Study Questions on an Antibody Interface: An ArsR Family Transcriptional Regulator

The target is an ArsR family transcriptional regulator from the FCB group, and the sequence shown may be only one domain of it. Proteins of this family bind DNA, and many respond to metal ions. The binder is an antibody Fv with a heavy chain (HC) and a light chain (LC). Structures and outcomes alike are computed, not measured, so real experiments could rank these designs differently.

Target sequence: MIKVVMVDIDFEVEAQILKALAHPTRLRIIEILQQEPICVKHIGGLMDVPQANLSQHLSILRNCGIVSCSRDGNRICYSIRDSRAAHILAVLKDHAFDQSV

Starting design: VH: QVQLVQSGAELKKPGASVKLSCKASGYTFTDYYMSWVKQATGQGLEWIGEINPKSGKAYYNEKFKGRATLTADKSTSTAYMELRSLRSEDSAVYFCAREDKYGALDIWGTGTTVTVSS VL: DIQMTQSPSSLSASVGDRVTITCKASDHIDDFIAWYQQKPGQAPRLLISGLAPGITGVPSRFSGSGTGKDYTLTISSLQPEDFATYYCQQAYGETMTFGGGTKVEIK

The two are predicted to dock like this:
């Protein structure tokens, strides 16, 4: 059974997802968030990126629906909301691994 | 129906303590942080702190740290705020309020008036 | 702590007027903002949350806008029941803070 034939895709939405992922910093953020939900201050410690720059990238990912945020106690934490981002990154990693062997 | 029912008015002398209660109903008590907010007569709103009823972990506005203690009783779905060493400037209405996942206060208690006078 | 500077502190308006109230945060709050209405003798009521979808039971004439540090509450056509005090609140910082309030009075 071919599942793809009956899927109704809005290419405008899909293109916005891809545009939001088209940055090295944002791909790195997705890679970090795949492992676990992470609070903003901790993400800054894992990436060598100024906090203001990190906040800008997180806002881009949130506004298109790729990540969600919430307040948990006295901290703001992010997690992946749209699994397409994780799947796209997995495809890119699978391709890179294949070329290296 | 989601609601927060607060304890009745309190009249206290300076130096005393007060413990206010906030009974939650109509939702899963342990799923939401509970905030406490102060409003003196004719004044704005001031956040005291918050508690996670599931873990009992509390976070405080520095202005109240050391004098305020937030607790929660999961078995009765009741949050408590104790304020010690009362002063006249502690005279206010005190609200409990449920936080949504963004920290907005989507359900408010009816408020408890605390009067501190000599 | 992040301070919320709310303006104006009061305003007079007529039924049907468009009213705007602003809050400026002292630091970036990334849409972690909420707006409340309070009438005398009552608890505040949540009107707008910057990150949540529309709040059940809040008239569509209330809208929020803004980004970064600068946020606005708009009442598109003031109704008699809208005369109240309005507060903004940020929930981005470790300590949540409120604006000083805006009293909306009948002209």
């Amino acid at each position: 059974m071919i599942k793809v034939v009956m899927v109704d895709i809005d290419f405008e939405v899909e293109a916005q997802i891809l545009k939001a992922l088209a940055h090295p910093t944002r791909l790195r953020i997705i890679e970090i968030l795949q492992q676990e939900p992470i609070c903003v201050k901790h993400i800054g410690g894992l990436m060598d990126v100024p906090q203001a720059n990190l906040s800008q990238h997180l806002s881009i990912l949130r506004n298109c629906g790729i990540v969600s945020c919430s307040r948990d106690g006295n901290r703001i934490c992010y997690s992946i909301r749209d699994s397409r981002a994780a799947h796209i990154l997995a495809v890119l990693k699978d391709h890179a691994f294949d070329q290296s062997v | 129906q989601v609601q927060l029912v607060q304890s009745g008015a309190e009249l206290k002398k300076p130096g005393a303590s007060v413990k206010l209660s906030c009974k939650a109903s109509g939702y899963t008590f342990t799923d939401y942080y509970m905030s406490w907010v102060k409003q003196a007569t004719g004044q704005g709103l001031e956040w005291i702190g918050e508690i996670n009823p599931k873990s009992g972990k509390a976070y405080y506005n520095e202005k109240f740290k050391g004098r305020a203690t937030l607790t929660a009783d999961k078995s009765t779905s009741t949050a408590y705020m104790e304020l010690r060493s009362l002063r006249s400037e502690d005279s206010a209405v005190y609200f409990c309020a449920r936080e949504d996942k963004y920290g907005a206060l989507d359900i408010w208690g009816t408020g408890t008036t605390v009067t501190v006078s000599s | 702590d992040i301070q919320m500077t709310q303006s104006p502190s009061s305003l007079s308006a007529s039924v049907g007027d468009r009213v705007t109230i602003t809050c400026k945060a002292s630091d970036h709050i990334d849409d972690f903002i909420a707006w409340y209405q309070q009438k005398p003798g009552q608890a505040p009521r949540l009107l707008i949350s910057g990150l949540a979808p529309g709040i059940t039971g809040v008239p569509s004439r209330f809208s929020g806008s803004g980004t970064g540090k600068d946020y606005t509450l708009t009442i598109s056509s003031l109704q008699p029941e809208d005369f109240a005090t309005y507060y903004c609140q940020q929930a981005y910082g470790e300590t949540m803070t409120f604006g000083g309030g805006t009293k909306v009075e009948i002209k």

Residues are numbered sequentially along each chain, not by an antibody scheme. In the starting model, the binder sits over two target strands and the loop joining them, from Cys69 to Tyr78, and reaches the neighboring helices. HC Tyr33, Glu50 and Tyr59 cover Arg71 to Asn74, while HC Lys101 and Tyr102 lie over Ser70 and Cys69. On the LC, Asp31 pairs with target Arg62, Phe32 covers Cys69 and Ile76, and Glu94 pairs with Lys41. This design is the first template; each trial is compared with the template of its moment.

1. In trial 1, the template takes HC Y33L/LC G93P, one swap in CDR-H1 and one in CDR-L3. What happens? Prediction: the pair comes out far behind. In the template, HC Tyr33 hydrogen-bonds to target Asp72 and to the backbone of Gly73, and LC Gly93 makes a backbone hydrogen bond to Arg71. The model places neither new residue reliably. A likely factor is that leucine's side chain cannot hydrogen-bond, but the two swaps are not separated. The template stays.

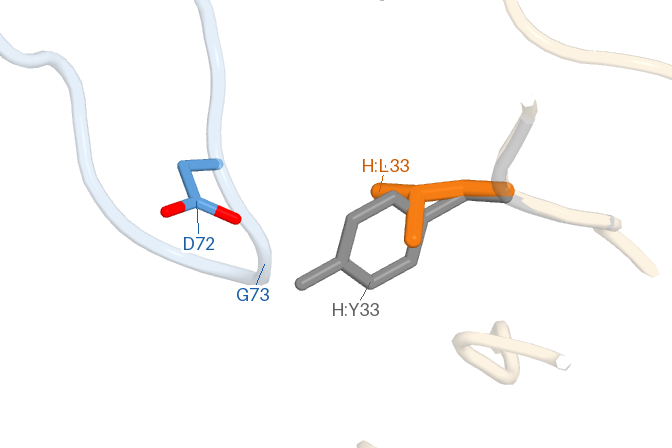
HC Y33L laid onto the earlier design's pose, near target Asp72 and Gly73; the old side chain is gray, the new one orange and the target blue. Throughout, dashed lines are the polar contacts of just the one model drawn; the text follows the consensus of the predictions, so the two can differ.

2. Trial 2 trims two LC side chains with F32V/L51V, in CDR-L1 and CDR-L2. Does the template gain or lose? Prediction: the modelled interface deteriorates. LC Val32 still reaches target Ile76 but leaves Cys69, and Val51 loses the steady contacts that Leu51 had with Arg62 and Cys69. LC Asp30 picks up Ser59, which does not make up the difference. The smaller side chains probably cover less of this surface. Neither swap is kept.

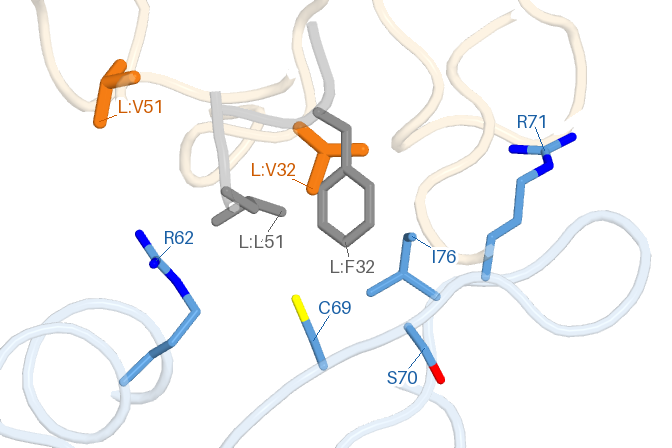
LC F32V and L51V, with target Arg62, Cys69, Ser70, Arg71 and Ile76.

3. Trial 3 tests HC K101S/LC F32W, a shorter side chain in CDR-H3 and a larger ring in CDR-L1. How does the pair fare? Prediction: it is strongly damaging. The template has HC Lys101 against target Ser70, with a backbone-to-backbone hydrogen bond to Arg71, and LC Phe32 against Cys69 and Ile76. Neither replacement gets a dependable position, so the new contacts cannot be read. Tryptophan's bulk may not fit where phenylalanine does, though serine could equally be at fault. The template is unchanged.

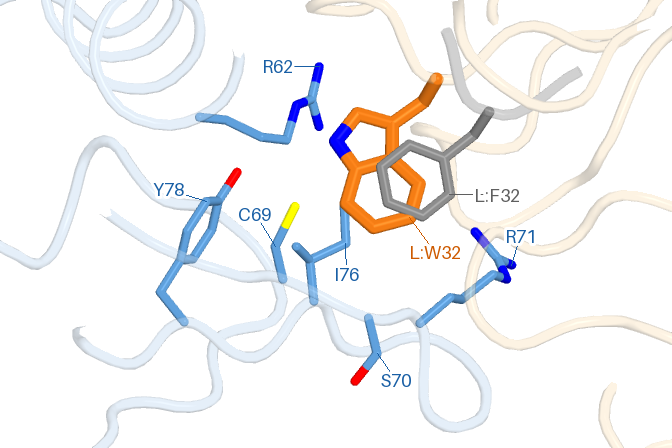
LC F32W, with target Arg62, Cys69, Ser70, Arg71, Ile76 and Tyr78.

4. Trial 4 combines HC D100T in CDR-H3 with LC Y92R in CDR-L3. Where does this leave the template? Prediction: binding is improved, and both swaps are carried forward. LC Arg92 keeps Tyr92's contact with target Ile76 and adds a hydrogen bond to the backbone of Lys41. HC residue 100 has no steady contact before or after, yet neighboring HC Glu99 gains a salt bridge with Arg71. LC Leu51 lets go of Arg62. Arginine's length and polarity may help it do both jobs, but the trial cannot divide the credit.

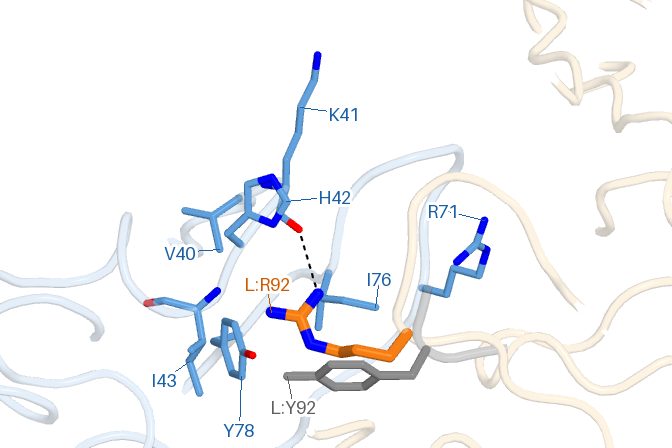
LC Y92R, with target Val40, Lys41, His42, Ile43, Arg71, Ile76 and Tyr78.

5. Trial 5 makes HC L105F, late in CDR-H3, and LC G54D, in CDR-L2. What do these do to the new template? Prediction: the pair comes out ahead, and both swaps join the template. Neither position has a steady target contact before or after. The one recorded gain is LC Leu51 packing on target Arg62 again. That is thin evidence, and the contacts do not explain the improvement or show which swap matters.

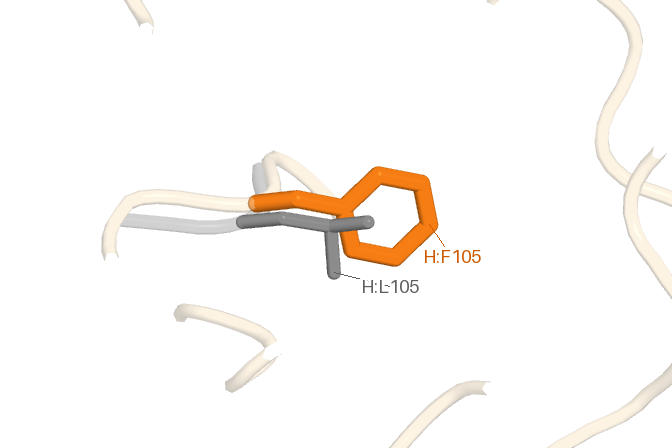
HC L105F, with no target residue close enough to be drawn.

6. Trial 6 returns to CDR-H1 and CDR-L3 with HC Y33F/LC G93I. Is this pair accepted? Prediction: no, it is expected to weaken binding greatly. Phenylalanine keeps tyrosine's ring but lacks the hydroxyl, so it cannot replace the side-chain hydrogen bonds to target Asp72 and the Gly73 backbone. That is a plausible reason, though isoleucine at LC 93 may also contribute. The model has no trustworthy placement for either new residue. The template holds.

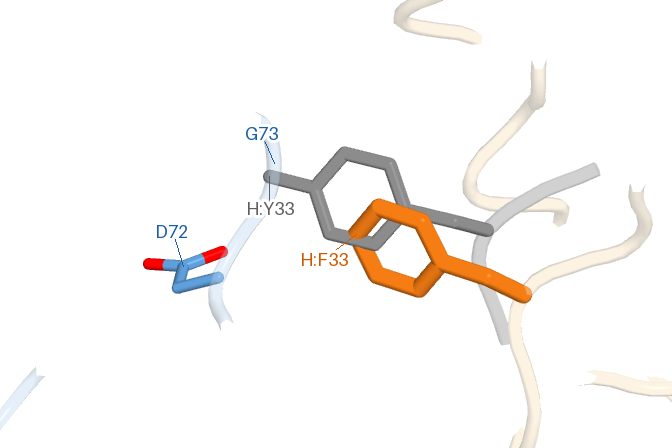
HC Y33F, with target Asp72 and Gly73.

7. Trial 7 pairs HC Y59F in CDR-H2 with LC F32M in CDR-L1. How much do these modest changes matter? Prediction: a great deal, with binding strongly reduced. HC Phe59 still lies against target Gly73 and Asn74, just as Tyr59 does. LC Met32 keeps Cys69 and Ile76 but drops Ser70, which Phe32 touches in the current template. The lost contact is small beside the size of the drop, so the contacts explain only part of it. Neither swap is adopted.

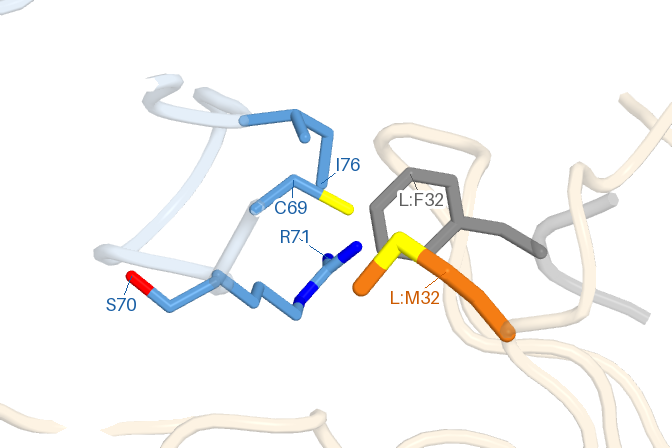
LC F32M, with target Cys69, Ser70, Arg71 and Ile76.

8. Trial 8 changes two CDR-L1 residues, LC H28Y/D30Q. What is the verdict? Prediction: the pair is tolerated, with binding about the same. LC Tyr28 keeps target Ser55 and also reaches Gln51 and Ala52. LC Gln30 gives up Asp30's hydrogen bond to Ser55, but packs on Ile43 and hydrogen-bonds to Tyr78. Gains and losses may roughly cancel, since both new side chains are polar and can find other partners here. With no advantage shown, the template stays as it was.

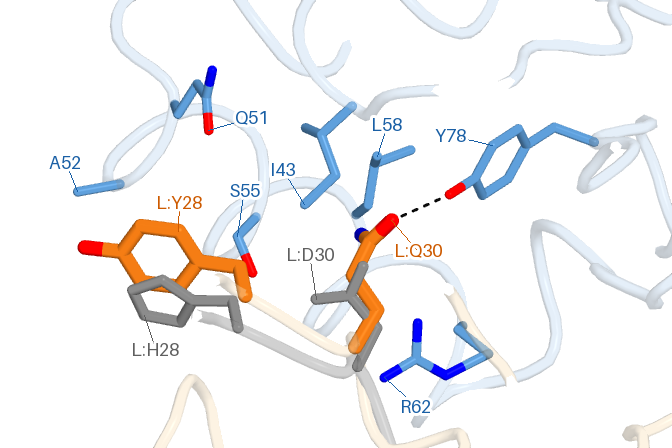
LC D30Q and H28Y, with target Ile43, Gln51, Ala52, Ser55, Leu58, Arg62 and Tyr78.

9. Trial 9 replaces two HC tyrosines at once, Y33Q in CDR-H1 and Y59S in CDR-H2. Can smaller polar residues stand in? Prediction: they come out behind. HC Gln33 only grazes target Asp72 and Gly73, without Tyr33's hydrogen bonds, and Ser59 only brushes Asn74. Both new residues are polar but lack an aromatic ring, which probably costs contact surface on this loop. The swaps are not kept.

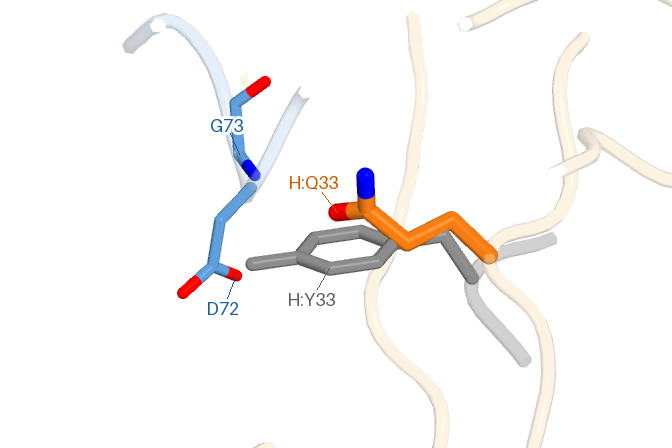
HC Y33Q, with target Asp72 and Gly73.

10. Trial 10 tries HC Y59H/K101R, in CDR-H2 and CDR-H3. Does the template change? Prediction: binding is essentially unchanged, so the template is retained. HC His59 packs on target Gly73 and Asn74 as Tyr59 does. HC Arg101 keeps both the contact with Ser70 and the backbone hydrogen bond with Arg71. HC Glu50 loses its salt bridge with Arg71, at no visible cost overall. Each swap preserves the main character of the original, a polar ring in one case and a long positive chain in the other, which may be why the pair holds up.

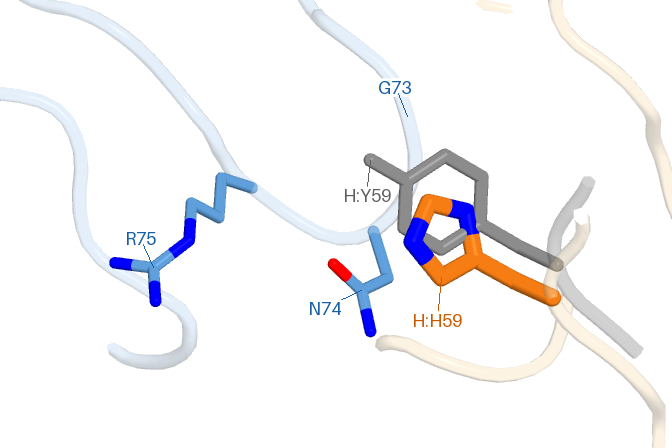
HC Y59H, with target Gly73, Asn74 and Arg75.

11. Trial 11 sets LC F32I in CDR-L1 beside LC E94N in CDR-L3. What follows? Prediction: the modelled interface deteriorates badly. LC Ile32 keeps target Cys69 and Ile76 but not Ser70. LC Asn94 keeps the backbone hydrogen bond to Arg71 but no longer packs on Lys41 and Asn74. New hydrogen bonds from LC Asp30 to Arg62 and Tyr78 do not rescue the pair. Asparagine is shorter than glutamate and uncharged, so it probably suits Lys41 less well. The template remains.

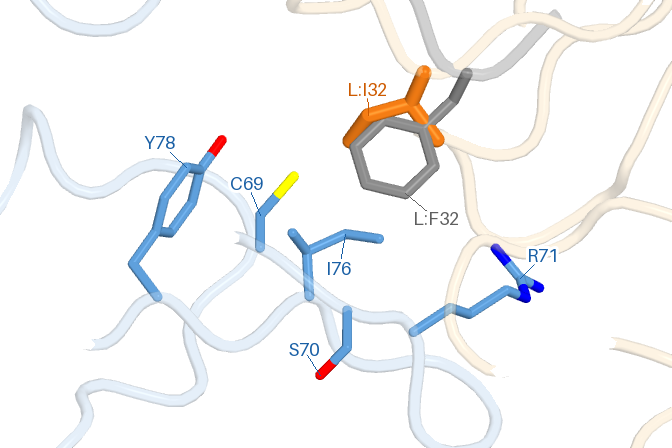
LC F32I, with target Cys69, Ser70, Arg71, Ile76 and Tyr78.

12. Trial 12 combines HC K101S in CDR-H3 with LC A91W in CDR-L3. Does a large new ring pay its way? Prediction: the pair is severely damaging. LC Trp91 keeps Ala91's backbone hydrogen bond to target Arg71 and adds packing on Arg71 and Ile76. Meanwhile LC Arg92 leaves Ile76, LC Phe32 leaves Ser70, and HC Ser101 keeps only the backbone bond to Arg71. The tryptophan may crowd its neighbors, but serine is a possible cause too. Both swaps are dropped.

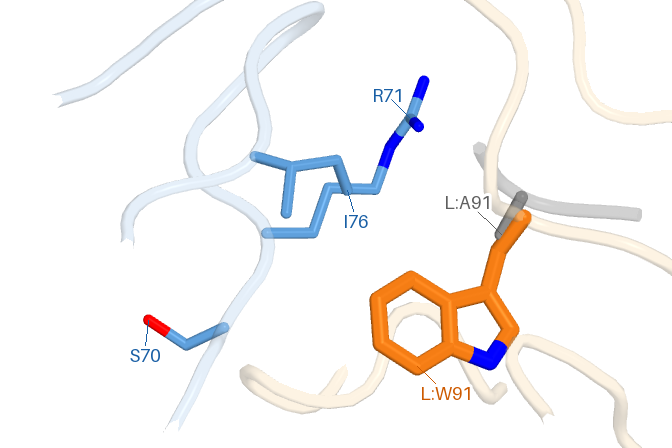
LC A91W, with target Ser70, Arg71 and Ile76.

13. Trial 13 stays on the HC with Y59S in CDR-H2 and G103Q in CDR-H3. How does the template compare? Prediction: the template is far ahead of the variant. HC Tyr59 packs on target Gly73 and Asn74, while HC Gly103 merely grazes Arg71. Neither replacement is positioned with any certainty. Serine cannot supply the tyrosine's ring, a probable part of the loss, but the effect of glutamine is not isolated. The template carries on.

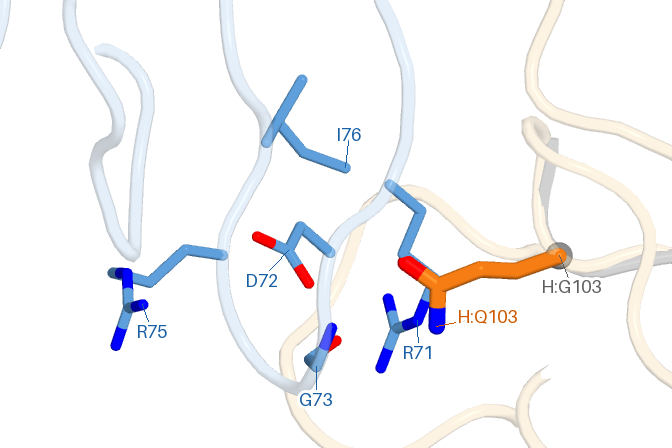
HC G103Q laid onto the earlier design's pose, with target Arg71, Asp72, Gly73, Arg75 and Ile76.

14. Trial 14 joins HC Y102F in CDR-H3 to LC E94V in CDR-L3. What is the result? Prediction: binding is heavily reduced. LC Val94 keeps the backbone hydrogen bond to target Arg71 but loses the packing on Lys41 and Asn74. HC Phe102 grazes Cys69 but no longer Arg71. Elsewhere, HC Lys101 leaves Ser70 and LC Leu51 leaves Arg62. Valine has no charge to offer Lys41, which may contribute. The template is not altered.

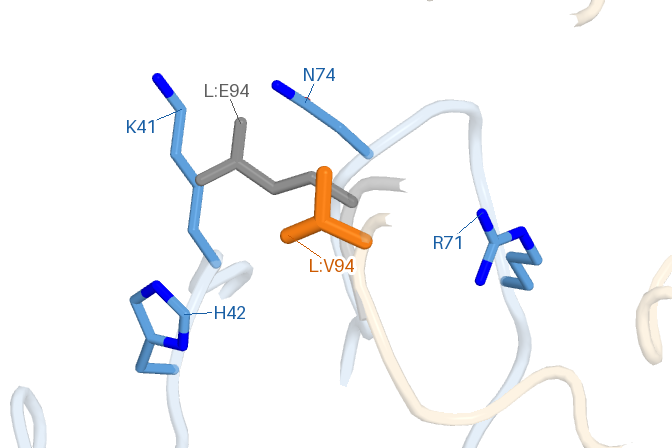
LC E94V, with target Lys41, His42, Arg71 and Asn74.

15. Trial 15 makes LC D31E in CDR-L1 and LC R92T in CDR-L3. Is the shorter residue at 92 good enough? Prediction: the pair is damaging. LC Glu31 keeps the salt bridge with target Arg62 and adds a hydrogen bond to Ser59. LC Thr92, however, only skims Arg71 and Ile76, where Arg92 packs on His42 and Ile76. Threonine's shorter reach is the likelier problem, though the swaps came together. The template stands.

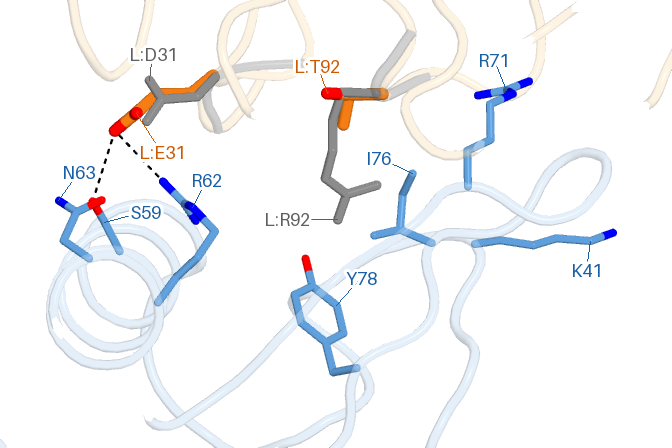
LC R92T and D31E, with target Lys41, Ser59, Arg62, Asn63, Arg71, Ile76 and Tyr78.

16. Trial 16 tests LC D31E again, now with LC G93Y in CDR-L3. What becomes of the template? Prediction: it is kept, because the variant is predicted to weaken binding. LC Glu31 retains the salt bridge with target Arg62, and LC Tyr93 retains the backbone hydrogen bond to Arg71. The listed contacts therefore do not explain the loss. Tyrosine's added bulk at a glycine position is one possible reason.

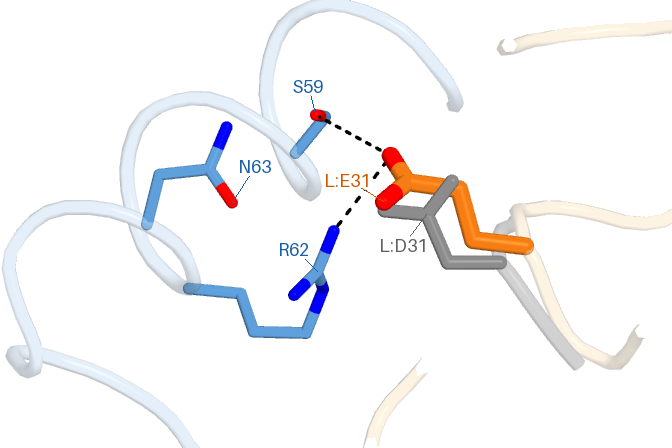
LC D31E, with target Ser59, Arg62 and Asn63.

The best design overall is the template set in trial 5, carrying HC D100T/L105F and LC Y92R/G54D. It is predicted to bind far better than the starting design, and its modelled interface is held with moderate confidence.

Final design: VH: QVQLVQSGAELKKPGASVKLSCKASGYTFTDYYMSWVKQATGQGLEWIGEINPKSGKAYYNEKFKGRATLTADKSTSTAYMELRSLRSEDSAVYFCARETKYGAFDIWGTGTTVTVSS VL: DIQMTQSPSSLSASVGDRVTITCKASDHIDDFIAWYQQKPGQAPRLLISGLAPDITGVPSRFSGSGTGKDYTLTISSLQPEDFATYYCQQARGETMTFGGGTKVEIK

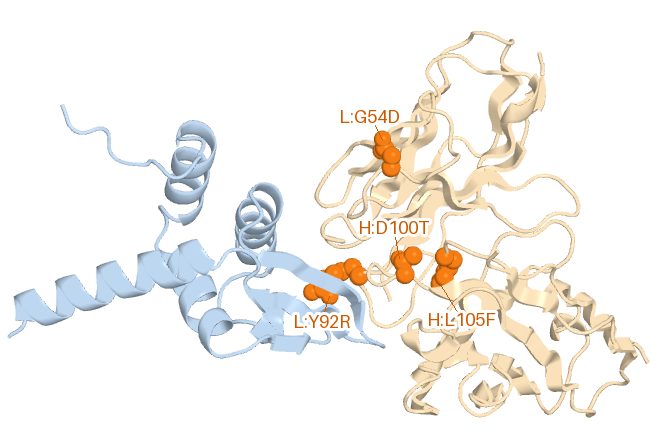
The whole final complex, with the target pale blue, the binder pale orange and the side chains that differ from the start as orange spheres.

What does this target want from a binder? The predictions favor an HC that grips the stretch from Ser70 to Asn74. Position 33 favors tyrosine, with both ring and hydroxyl: leucine, phenylalanine and glutamine all sat in losing pairs. Position 59 favors a polar ring. Histidine was tolerated, while phenylalanine and serine came in losing pairs. Position 101 favors a long positive side chain, since arginine was tolerated and both serine pairs fell far behind.

On the LC, position 32 favors phenylalanine over Cys69, Ser70 and Ile76; valine, isoleucine, methionine and tryptophan all appeared in losing pairs. Position 94 favors glutamate near Lys41, and position 92 favors arginine over tyrosine or threonine. Position 93 is best left as glycine, and Asp31 facing Arg62 is best left alone. Positions 28 and 30 look more forgiving.

Things to avoid are shortening the side chains that cover the target loop, removing the charge near Lys41, and adding bulk at LC 91 or 93. Most of these lessons come from paired swaps, so they are leanings, not proofs. The gains at HC 100 and 105 and LC 54 came without direct contacts, a reminder that a contact list does not explain everything.